# Substitutions in a minibinder against leucine-responsive regulatory protein

The target is the bacterial leucine-responsive regulatory protein.

Target sequence: MNLDPLDHKIVTFLQKDARMSNTALADLVGLSPSACLRRVRTLERTGVIKGYLARVDPKALGIGLTVIVHIGLQHHDDEALAAFENAVSGSANILGCDMISGRDDYMLRVGSADISDYERVHREQLSKLPGVTRIESYFVLRTVGN

Starting binder sequence: MLDIEELLNLSPDEMEKRVKEYVEIMIKEYPDNPELAQMLRFNGGQSIENFRRGDKESAENYLRGIEKVYEYYQRLRQ

Backbone model:
């Protein structure tokens, strides 16, 4: 609970449109442009705003298929988890990785060109990740929202 | 519609036979959809593989995946 109401509005607007001009943002939140800019800079410097990213159409990057993958590891000590997480960070096909509660240890979002390419990724990359004993794949049929 | 409970109580060889038969029947209904065929065969193969190694939960999830993929493409055809 560290954001005052103006900072909360600023981040809310920037979450919807990060390319909004500072002048437009200032007008929406009721600040001068200079006061708004100072608040934005402080939010960036303190890490409240962690950065800015473009959302890109996966098809433009050759990603025609997204697969949700649940991973179970053989061991759960810190060394095993770190080894797995380091290997995941090095893969271009793995778009996201969350450690989850439940019978499996991680949920991955994997991108591939098509199902044949996913079969290759499954066999040549996922099965070879350190400590993996379970791989469960769920084809994403449709994404809802942006 | 698969009888998932029945399938999971068969021998591995019988389960494999039945799953492959169901998948091929579903594929024949959509002869111009190679993506559907690939998804159904992938899920069928994974179901069989997990069933043979004793992981009935994963096998069941892949069987339900077959039904969900098939139903999704049925709706798209309409």
């Amino acid at each position: 609970m560290n954001l005052d109401p103006l900072d909360h509005k600023i981040v809310t607007f920037l979450q919807k449109d990060a390319r909004m001009s500072n002048t437009a943002l200032a007008d929406l939140v009721g600040l001068s442009p200079s006061a708004c800019l100072r608040r934005v800079r402080t939010l960036e410097r303190t890490g409240v705003i962690k950065g800015y990213l473009a959302r890109v159409d996966p098809k433009a990057l050759g990603i025609g298929l997204t697969v949700i993958v649940h991973i179970g590891l053989q061991h759960h000590d810190d060394e095993a988890l770190a080894a797995f997480e380091n290997a995941v960070s090095g893969s271009a096909n793995i778009l996201g990785c969350d450690m989850i509660s439940g019978r499996d240890d991680y949920m991955l979002r994997v991108g591939s060109a098509d199902i044949s390419d996913y079969e290759r990724v499954h066999r040549e990359q996922l099965s070879k990740l350190p400590g993996v004993t379970r791989i469960e794949s769920y084809f994403v049929l449709r994404t809802v929202g942006n | 519609m698969l009888d998932i409970e029945e399938l999971l109580n068969l021998s591995p060889d019988e389960m494999e036979k039945r799953v492959k038969e169901y998948v091929e029947i579903m594929i024949k209904e959509y002869p111009d959809n190679p993506e559907l065929a690939q998804m159904l065969r992938f899920n069928g193969g994974q179901s069989i593989e997990n069933f043979r190694r004793g992981d009935k939960e994963s096998a069941e999830n892949y069987l339900r995946g077959i039904e969900k993929v098939y139903e999704y493409y049925q709706r798209l055809r309409q």

All structures and outcomes here come from computation, and none has been measured in an experiment.

## M39->F and Y62->R

In the starting binder, M39 on helix 3 rests against the target's I115, F139 and L141. Y62 on helix 4 lies against target E136 and S137 and hydrogen bonds to the backbone of I135 and S137.

Replacing both is computed to be strongly unfavorable. The variant has no reliable bound model, so there are no new contacts to examine and neither substitution can be singled out.

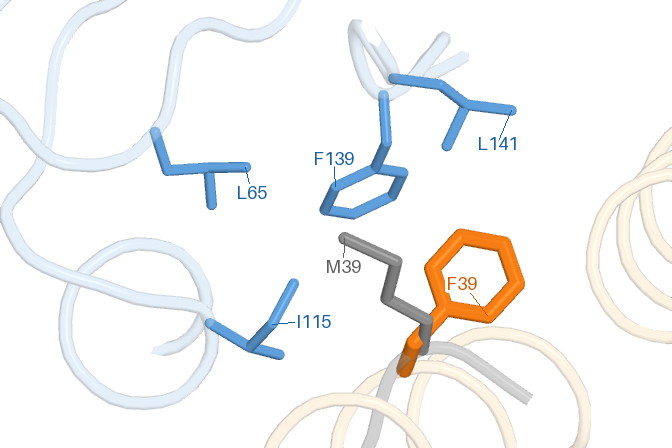
Close-up of M39->F near target L65, I115, F139 and L141, with the old side chain gray, the new one orange and target residues blue. Throughout, dashed lines are the polar contacts of just the one model drawn; the text goes by what most predictions agree on, which may be fewer bonds.

## E57->F and Y62->H

E57, on binder helix 4, leans on the target's R103 and forms a salt bridge with it, while Y62 bonds to the target's strand backbone.

This pair is computed to be unfavorable. F57 still touches R103 but has no charge to pair with it, and H62 reaches E136 without making the backbone bonds. Either loss could contribute.

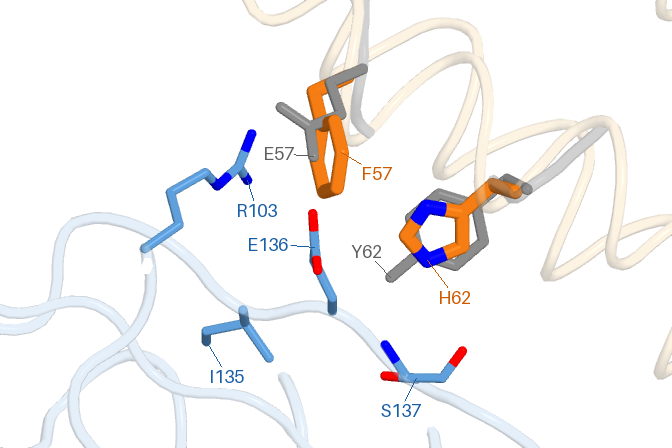
Y62->H and E57->F with target R103, I135, E136 and S137.

## N61->F

N61, also on binder helix 4, touches the target's E136 and hydrogen bonds to it.

The substitution is computed to be favorable, and F61 enters the parent sequence. Its ring lies across target E136, S137 and Y138, and binder F42 gains contact with H122. Binder D55, E57 and S58 lose some interactions with R103, and D55 and S58 now engage R134. Covering more of the strand with a flat, nonpolar side chain probably outweighs the lost hydrogen bond.

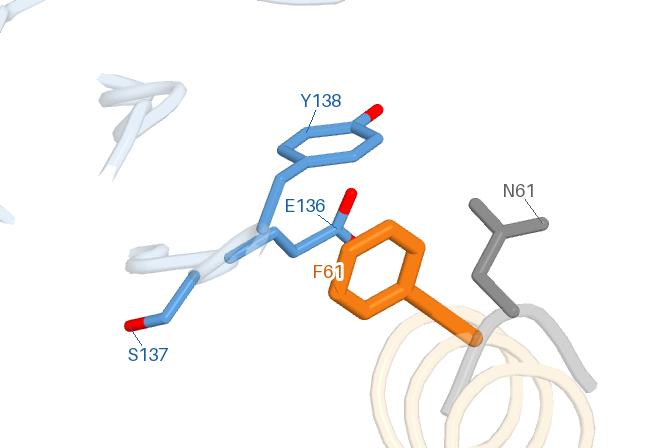
N61->F with target E136, S137 and Y138.

## F42->L and F61->Q

F42, on binder helix 3, sits among the target's Y118, E119, H122 and F139. F61 covers the target strand from E136 to Y138.

Changing them together is computed to be strongly unfavorable, and no dependable complex emerges. Removing both rings plausibly leaves too little buried surface, though their separate shares are unclear.

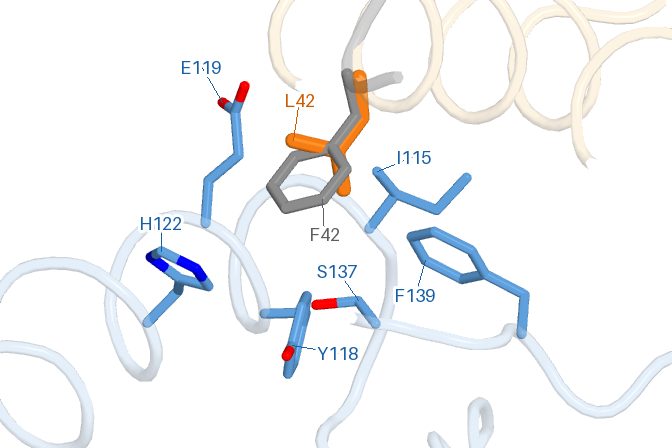
F42->L with target I115, Y118, E119, H122, S137 and F139.

## Q38->M and F42->N

Q38, on binder helix 3, contacts the target's I115 and hydrogen bonds to S116. One turn along, F42 lies between the target's helix and F139.

The result is computed to be strongly unfavorable, again without a trustworthy placement of the binder. A small polar asparagine seems a poor stand-in for a ring among aromatic neighbors, but M38 may also play a part.

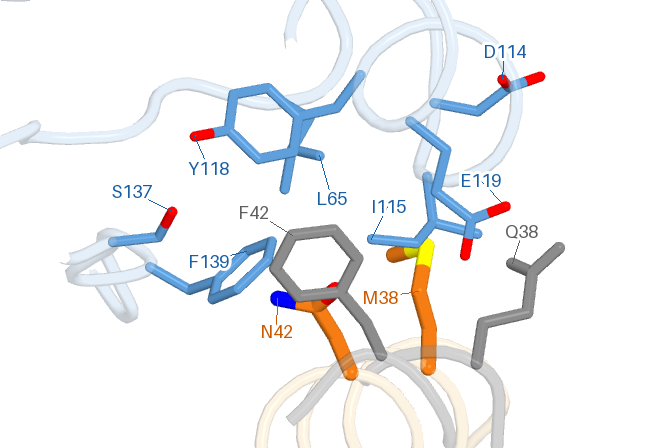
F42->N and Q38->M with target L65, D114, I115, Y118, E119, S137 and F139.

## S58->Y

In the parent sequence, S58 on helix 4 hydrogen bonds to the target's R134 and E136.

Tyrosine here is computed to be strongly unfavorable. The model cannot settle on a bound arrangement, so the reason has to be inferred: serine sits close to the target strand, and a large ring probably has no room.

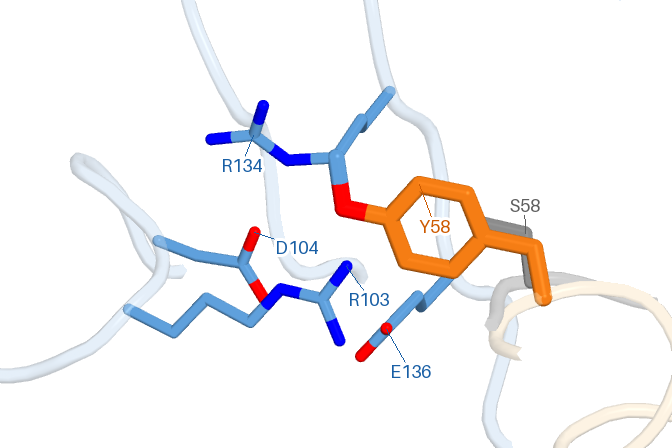
S58->Y with target R103, D104, R134 and E136.

## D55->L and S58->N

D55, in the binder loop before helix 4, forms a salt bridge with the target's R134, which also bonds to S58.

This variant is computed to be strongly unfavorable. L55 only grazes target T133, and N58 bonds to the backbone of I135 in place of R134 and E136. Neither position now holds R134, which may account for the decline.

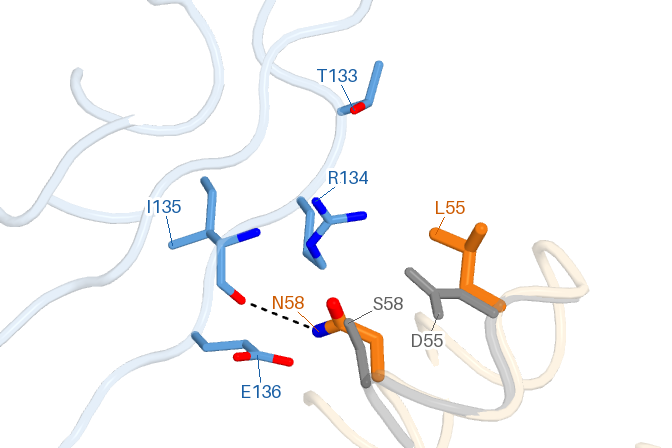
S58->N and D55->L with target T133, R134, I135 and E136.

## Q38->G and Y62->D

Binder Q38 contacts the target's I115 and S116, and Y62 makes hydrogen bonds to I135 and S137.

The combination is computed to be favorable, and both substitutions join the parent sequence. G38 only brushes target I115 and E119, D62 has no lasting contact, and M39 loses L141. However, binder E35 now rests on D114 and I115 and bonds to the I115 backbone.

Removing side chains may let helix 3 settle differently, but the contacts explain the gain only partly. The backbone bonds from Y62 appear dispensable in this setting.

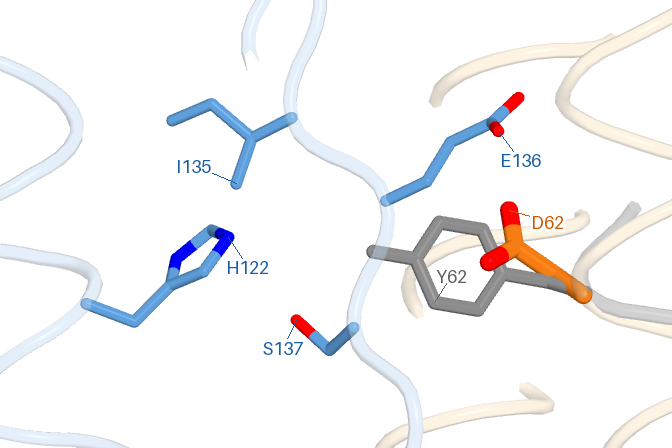
Y62->D with target H122, I135, E136 and S137.

## Q46->L and S58->D

Q46, on binder helix 3, makes only glancing contact with the target's H122. S58 bonds to R134 and E136.

Together the substitutions are computed to be strongly unfavorable. L46 finds no stable partner, and D58 brings a negative charge close to target E136. The D55 salt bridge and the contact of F61 with S137 also disappear. Charge repulsion is a likely cause, although it is not tested alone.

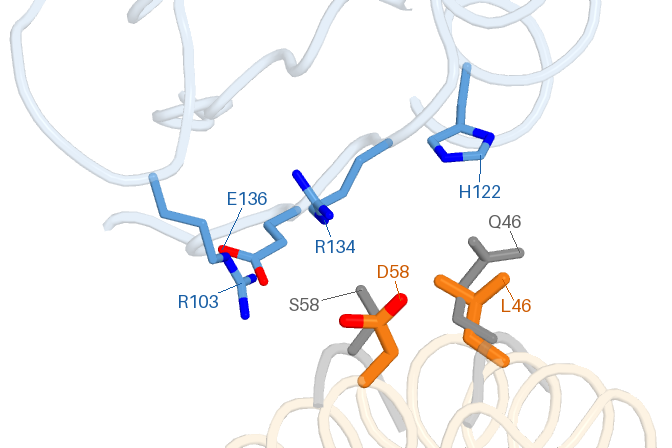
S58->D and Q46->L with target R103, H122, R134 and E136.

## M39->L and D55->Q

Binder M39 now lies against the target's I115 and F139, and D55 pairs with R134.

This change is computed to be strongly unfavorable. L39 keeps the same partners, but Q55 gives up the salt bridge and scarcely reaches target T133. Binder E35 also loses its hold on D114 and I115. Branched leucine may shift helix 3, or the missing charge may matter, and the variant cannot separate the two.

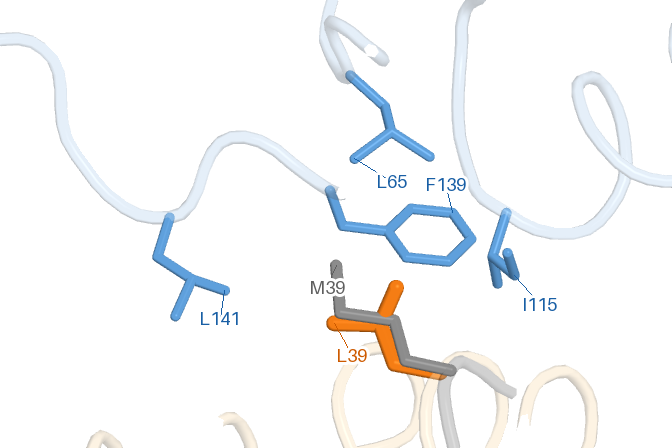
M39->L with target L65, I115, F139 and L141.

## N43->V

N43, on binder helix 3, lies just within reach of the target's F139.

Valine is computed to be unfavorable. It makes firmer contact with F139, and binder Q46 gains a bond to E136, but M39 loses I115 and F61 loses E136 and S137. A local gain seems to come at the price of moving more valuable side chains out of place.

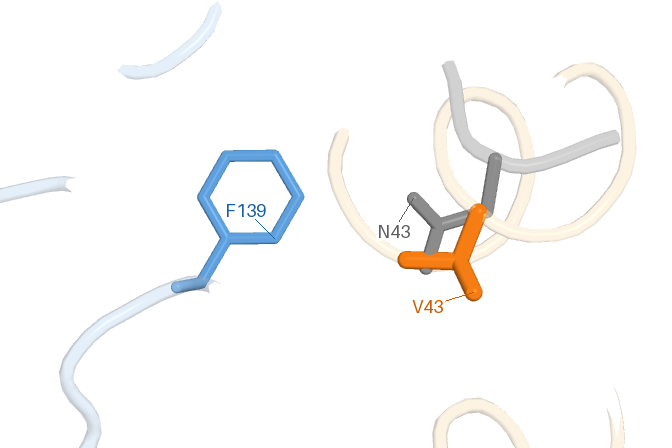
N43->V with target F139.

## E35->D and D55->E

Binder E35 contacts the target's D114 and I115, and D55 bridges to R134. Both substitutions keep the charge and alter side-chain length.

The outcome is computed to be neutral, and the parent sequence is kept. Neither new residue holds a steady contact, while M39 regains target L141. The lost interactions are therefore either modest or compensated, which cautions against blaming earlier declines on the D55 salt bridge alone.

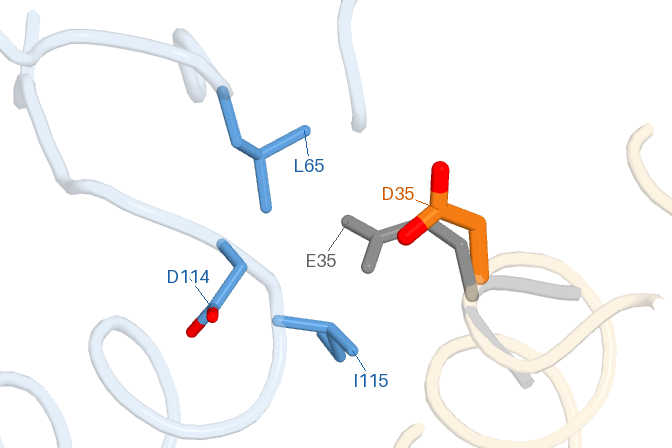
E35->D with target L65, D114 and I115.

## E57->F and F61->W

Binder E57 forms a salt bridge with the target's R103, and F61 lies over E136, S137 and Y138.

The variant is computed to be unfavorable. F57 hardly meets R103, W61 has no consistent target contact, and M39 loses I115. Tryptophan may be too large to lie where phenylalanine does, though the missing salt bridge could also contribute.

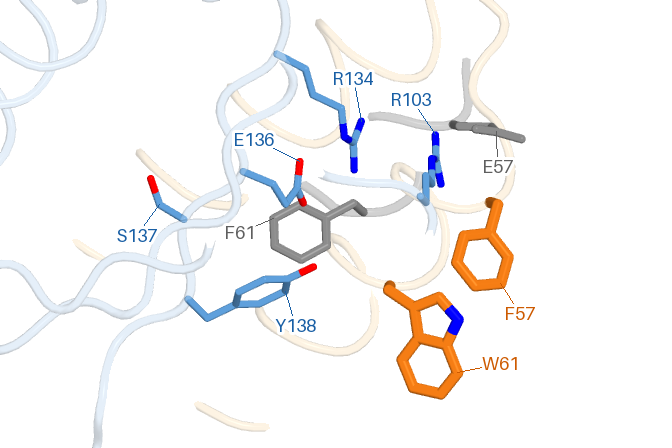
F61->W and E57->F with target R103, R134, E136, S137 and Y138.

## F42->Q and Q46->H

Binder F42 is surrounded by the target's Y118, E119, H122 and F139, with Q46 at the fringe near H122.

These substitutions are computed to be strongly unfavorable and yield no credible bound structure. Since Q46 touches so little, replacing the ring with a polar amide is the likelier cause.

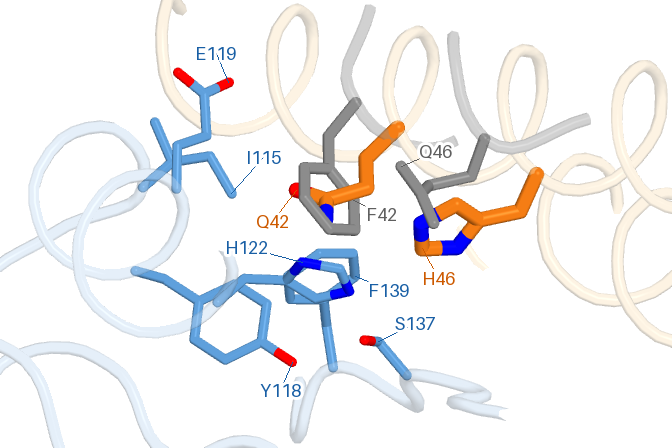
F42->Q and Q46->H with target I115, Y118, E119, H122, S137 and F139.

## S58->T and V69->L

Binder S58 bonds to the target's R134 and E136. Farther along helix 4, V69 falls just short of firm contact with F139 and L141.

Enlarging both is computed to be favorable, and the parent sequence takes T58 and L69. T58 rests against target R134 without serine's hydrogen bonds, and L69 settles onto F139 and L141. Binder R53 gains a bond to the T133 backbone and Y72 one to R142, while the D55 salt bridge goes. Each side chain grows by a single carbon, plausibly filling space without crowding, but the credit cannot be divided.

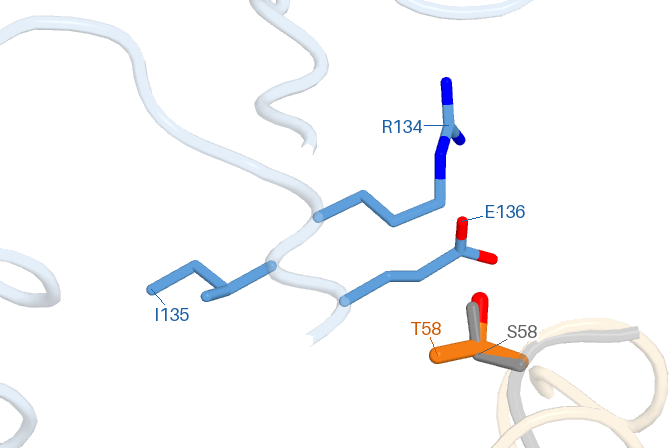
S58->T with target R134, I135 and E136.

## V19->I and N43->Q

V19, on binder helix 2, has no regular contact with the target, and N43 only skims the target's F139.

The pair is computed to be neutral and is not carried forward. I19 stays clear of the target, Q43 bonds to the S137 backbone, and binder Q46 bonds to H122. The new hydrogen bonds may do little more than replace bonds to water.

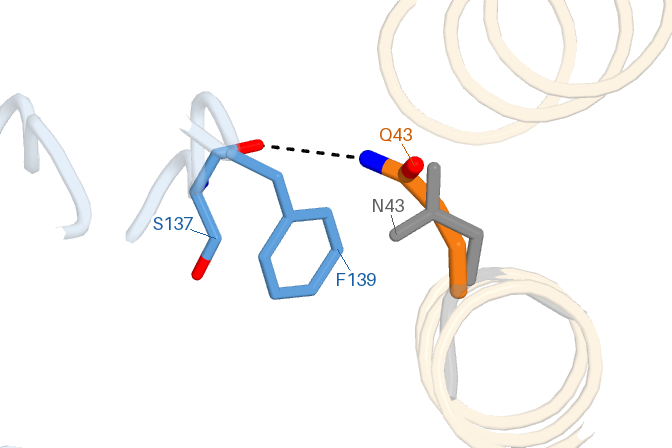
N43->Q with target S137 and F139.

## F42->L

In the current parent sequence, F42 touches the target's I115, Y118, E119, H122 and F139.

On its own, leucine is computed to be strongly unfavorable. It retains only Y118 and F139. Binder M39 loses I115, F61 loses E136, and E35 comes close to the like charge of target D114. Hydrophobicity alone thus appears insufficient: the broad ring probably both fills this site and positions its neighbors.

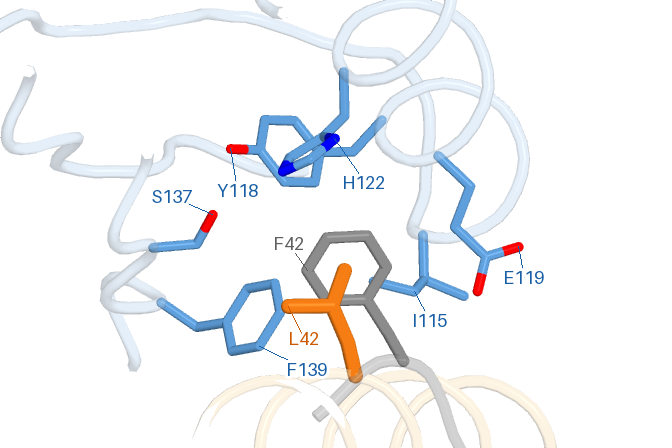
F42->L with target I115, Y118, E119, H122, S137 and F139.

## E35->V and L69->F

Binder E35 touches the target's D114 and I115 and bonds to the I115 backbone, while L69 covers F139 and L141.

This variant is computed to be unfavorable. V35 makes no persistent contact, and F69 keeps F139 but loses L141, which binder M39 picks up. Because losing the E35 contacts was tolerated earlier, a poorer fit of the rigid ring at 69 is plausible, though unproven.

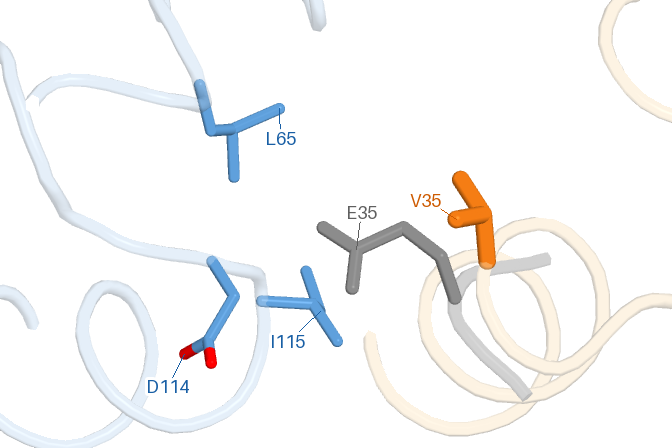
E35->V with target L65, D114 and I115.

## The final design and what the target favors

The best design carries Q38->G, S58->T, N61->F, Y62->D and V69->L. Its modelled interface is confident, and it is computed to be far more favorable than the start.

Final binder sequence: MLDIEELLNLSPDEMEKRVKEYVEIMIKEYPDNPELAGMLRFNGGQSIENFRRGDKETAEFDLRGIEKLYEYYQRLRQ

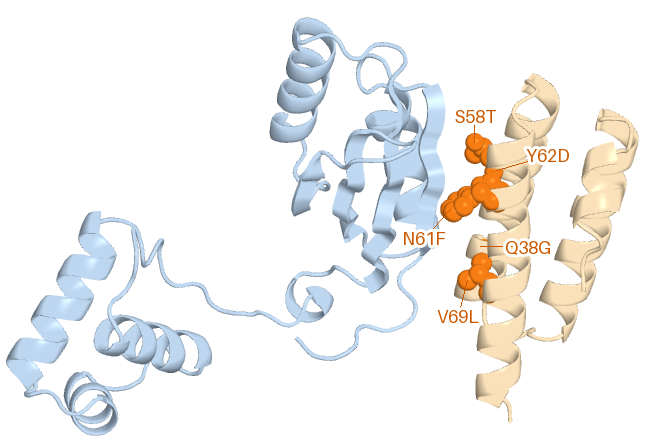
The whole final complex, with the target pale blue, the binder pale orange and side chains that differ from the start as orange spheres.

The predictions favor a largely nonpolar core spanning the target's helix from I115 to H122 and its strand from E136 to F139. Phenylalanine at binder position 42 is the best-supported requirement, and another at 61 covers the strand. Methionine at 39 and leucine at 69 suit the patch formed by target I115, F139 and L141.

At the rim, the predictions favor a small, uncharged residue at 58 beside target R134, and designs that keep E57 paired with R103. Binder E35, R53 and Y72 add hydrogen bonds, while 38 and 62 need not offer large side chains.

They disfavor smaller or polar residues at 42, bulk at 58 and valine at 43. Less certainly, they also disfavor a negative charge at 58 beside target E136 and larger rings at 61 or 69. An added contact is not expected to help if it displaces the core.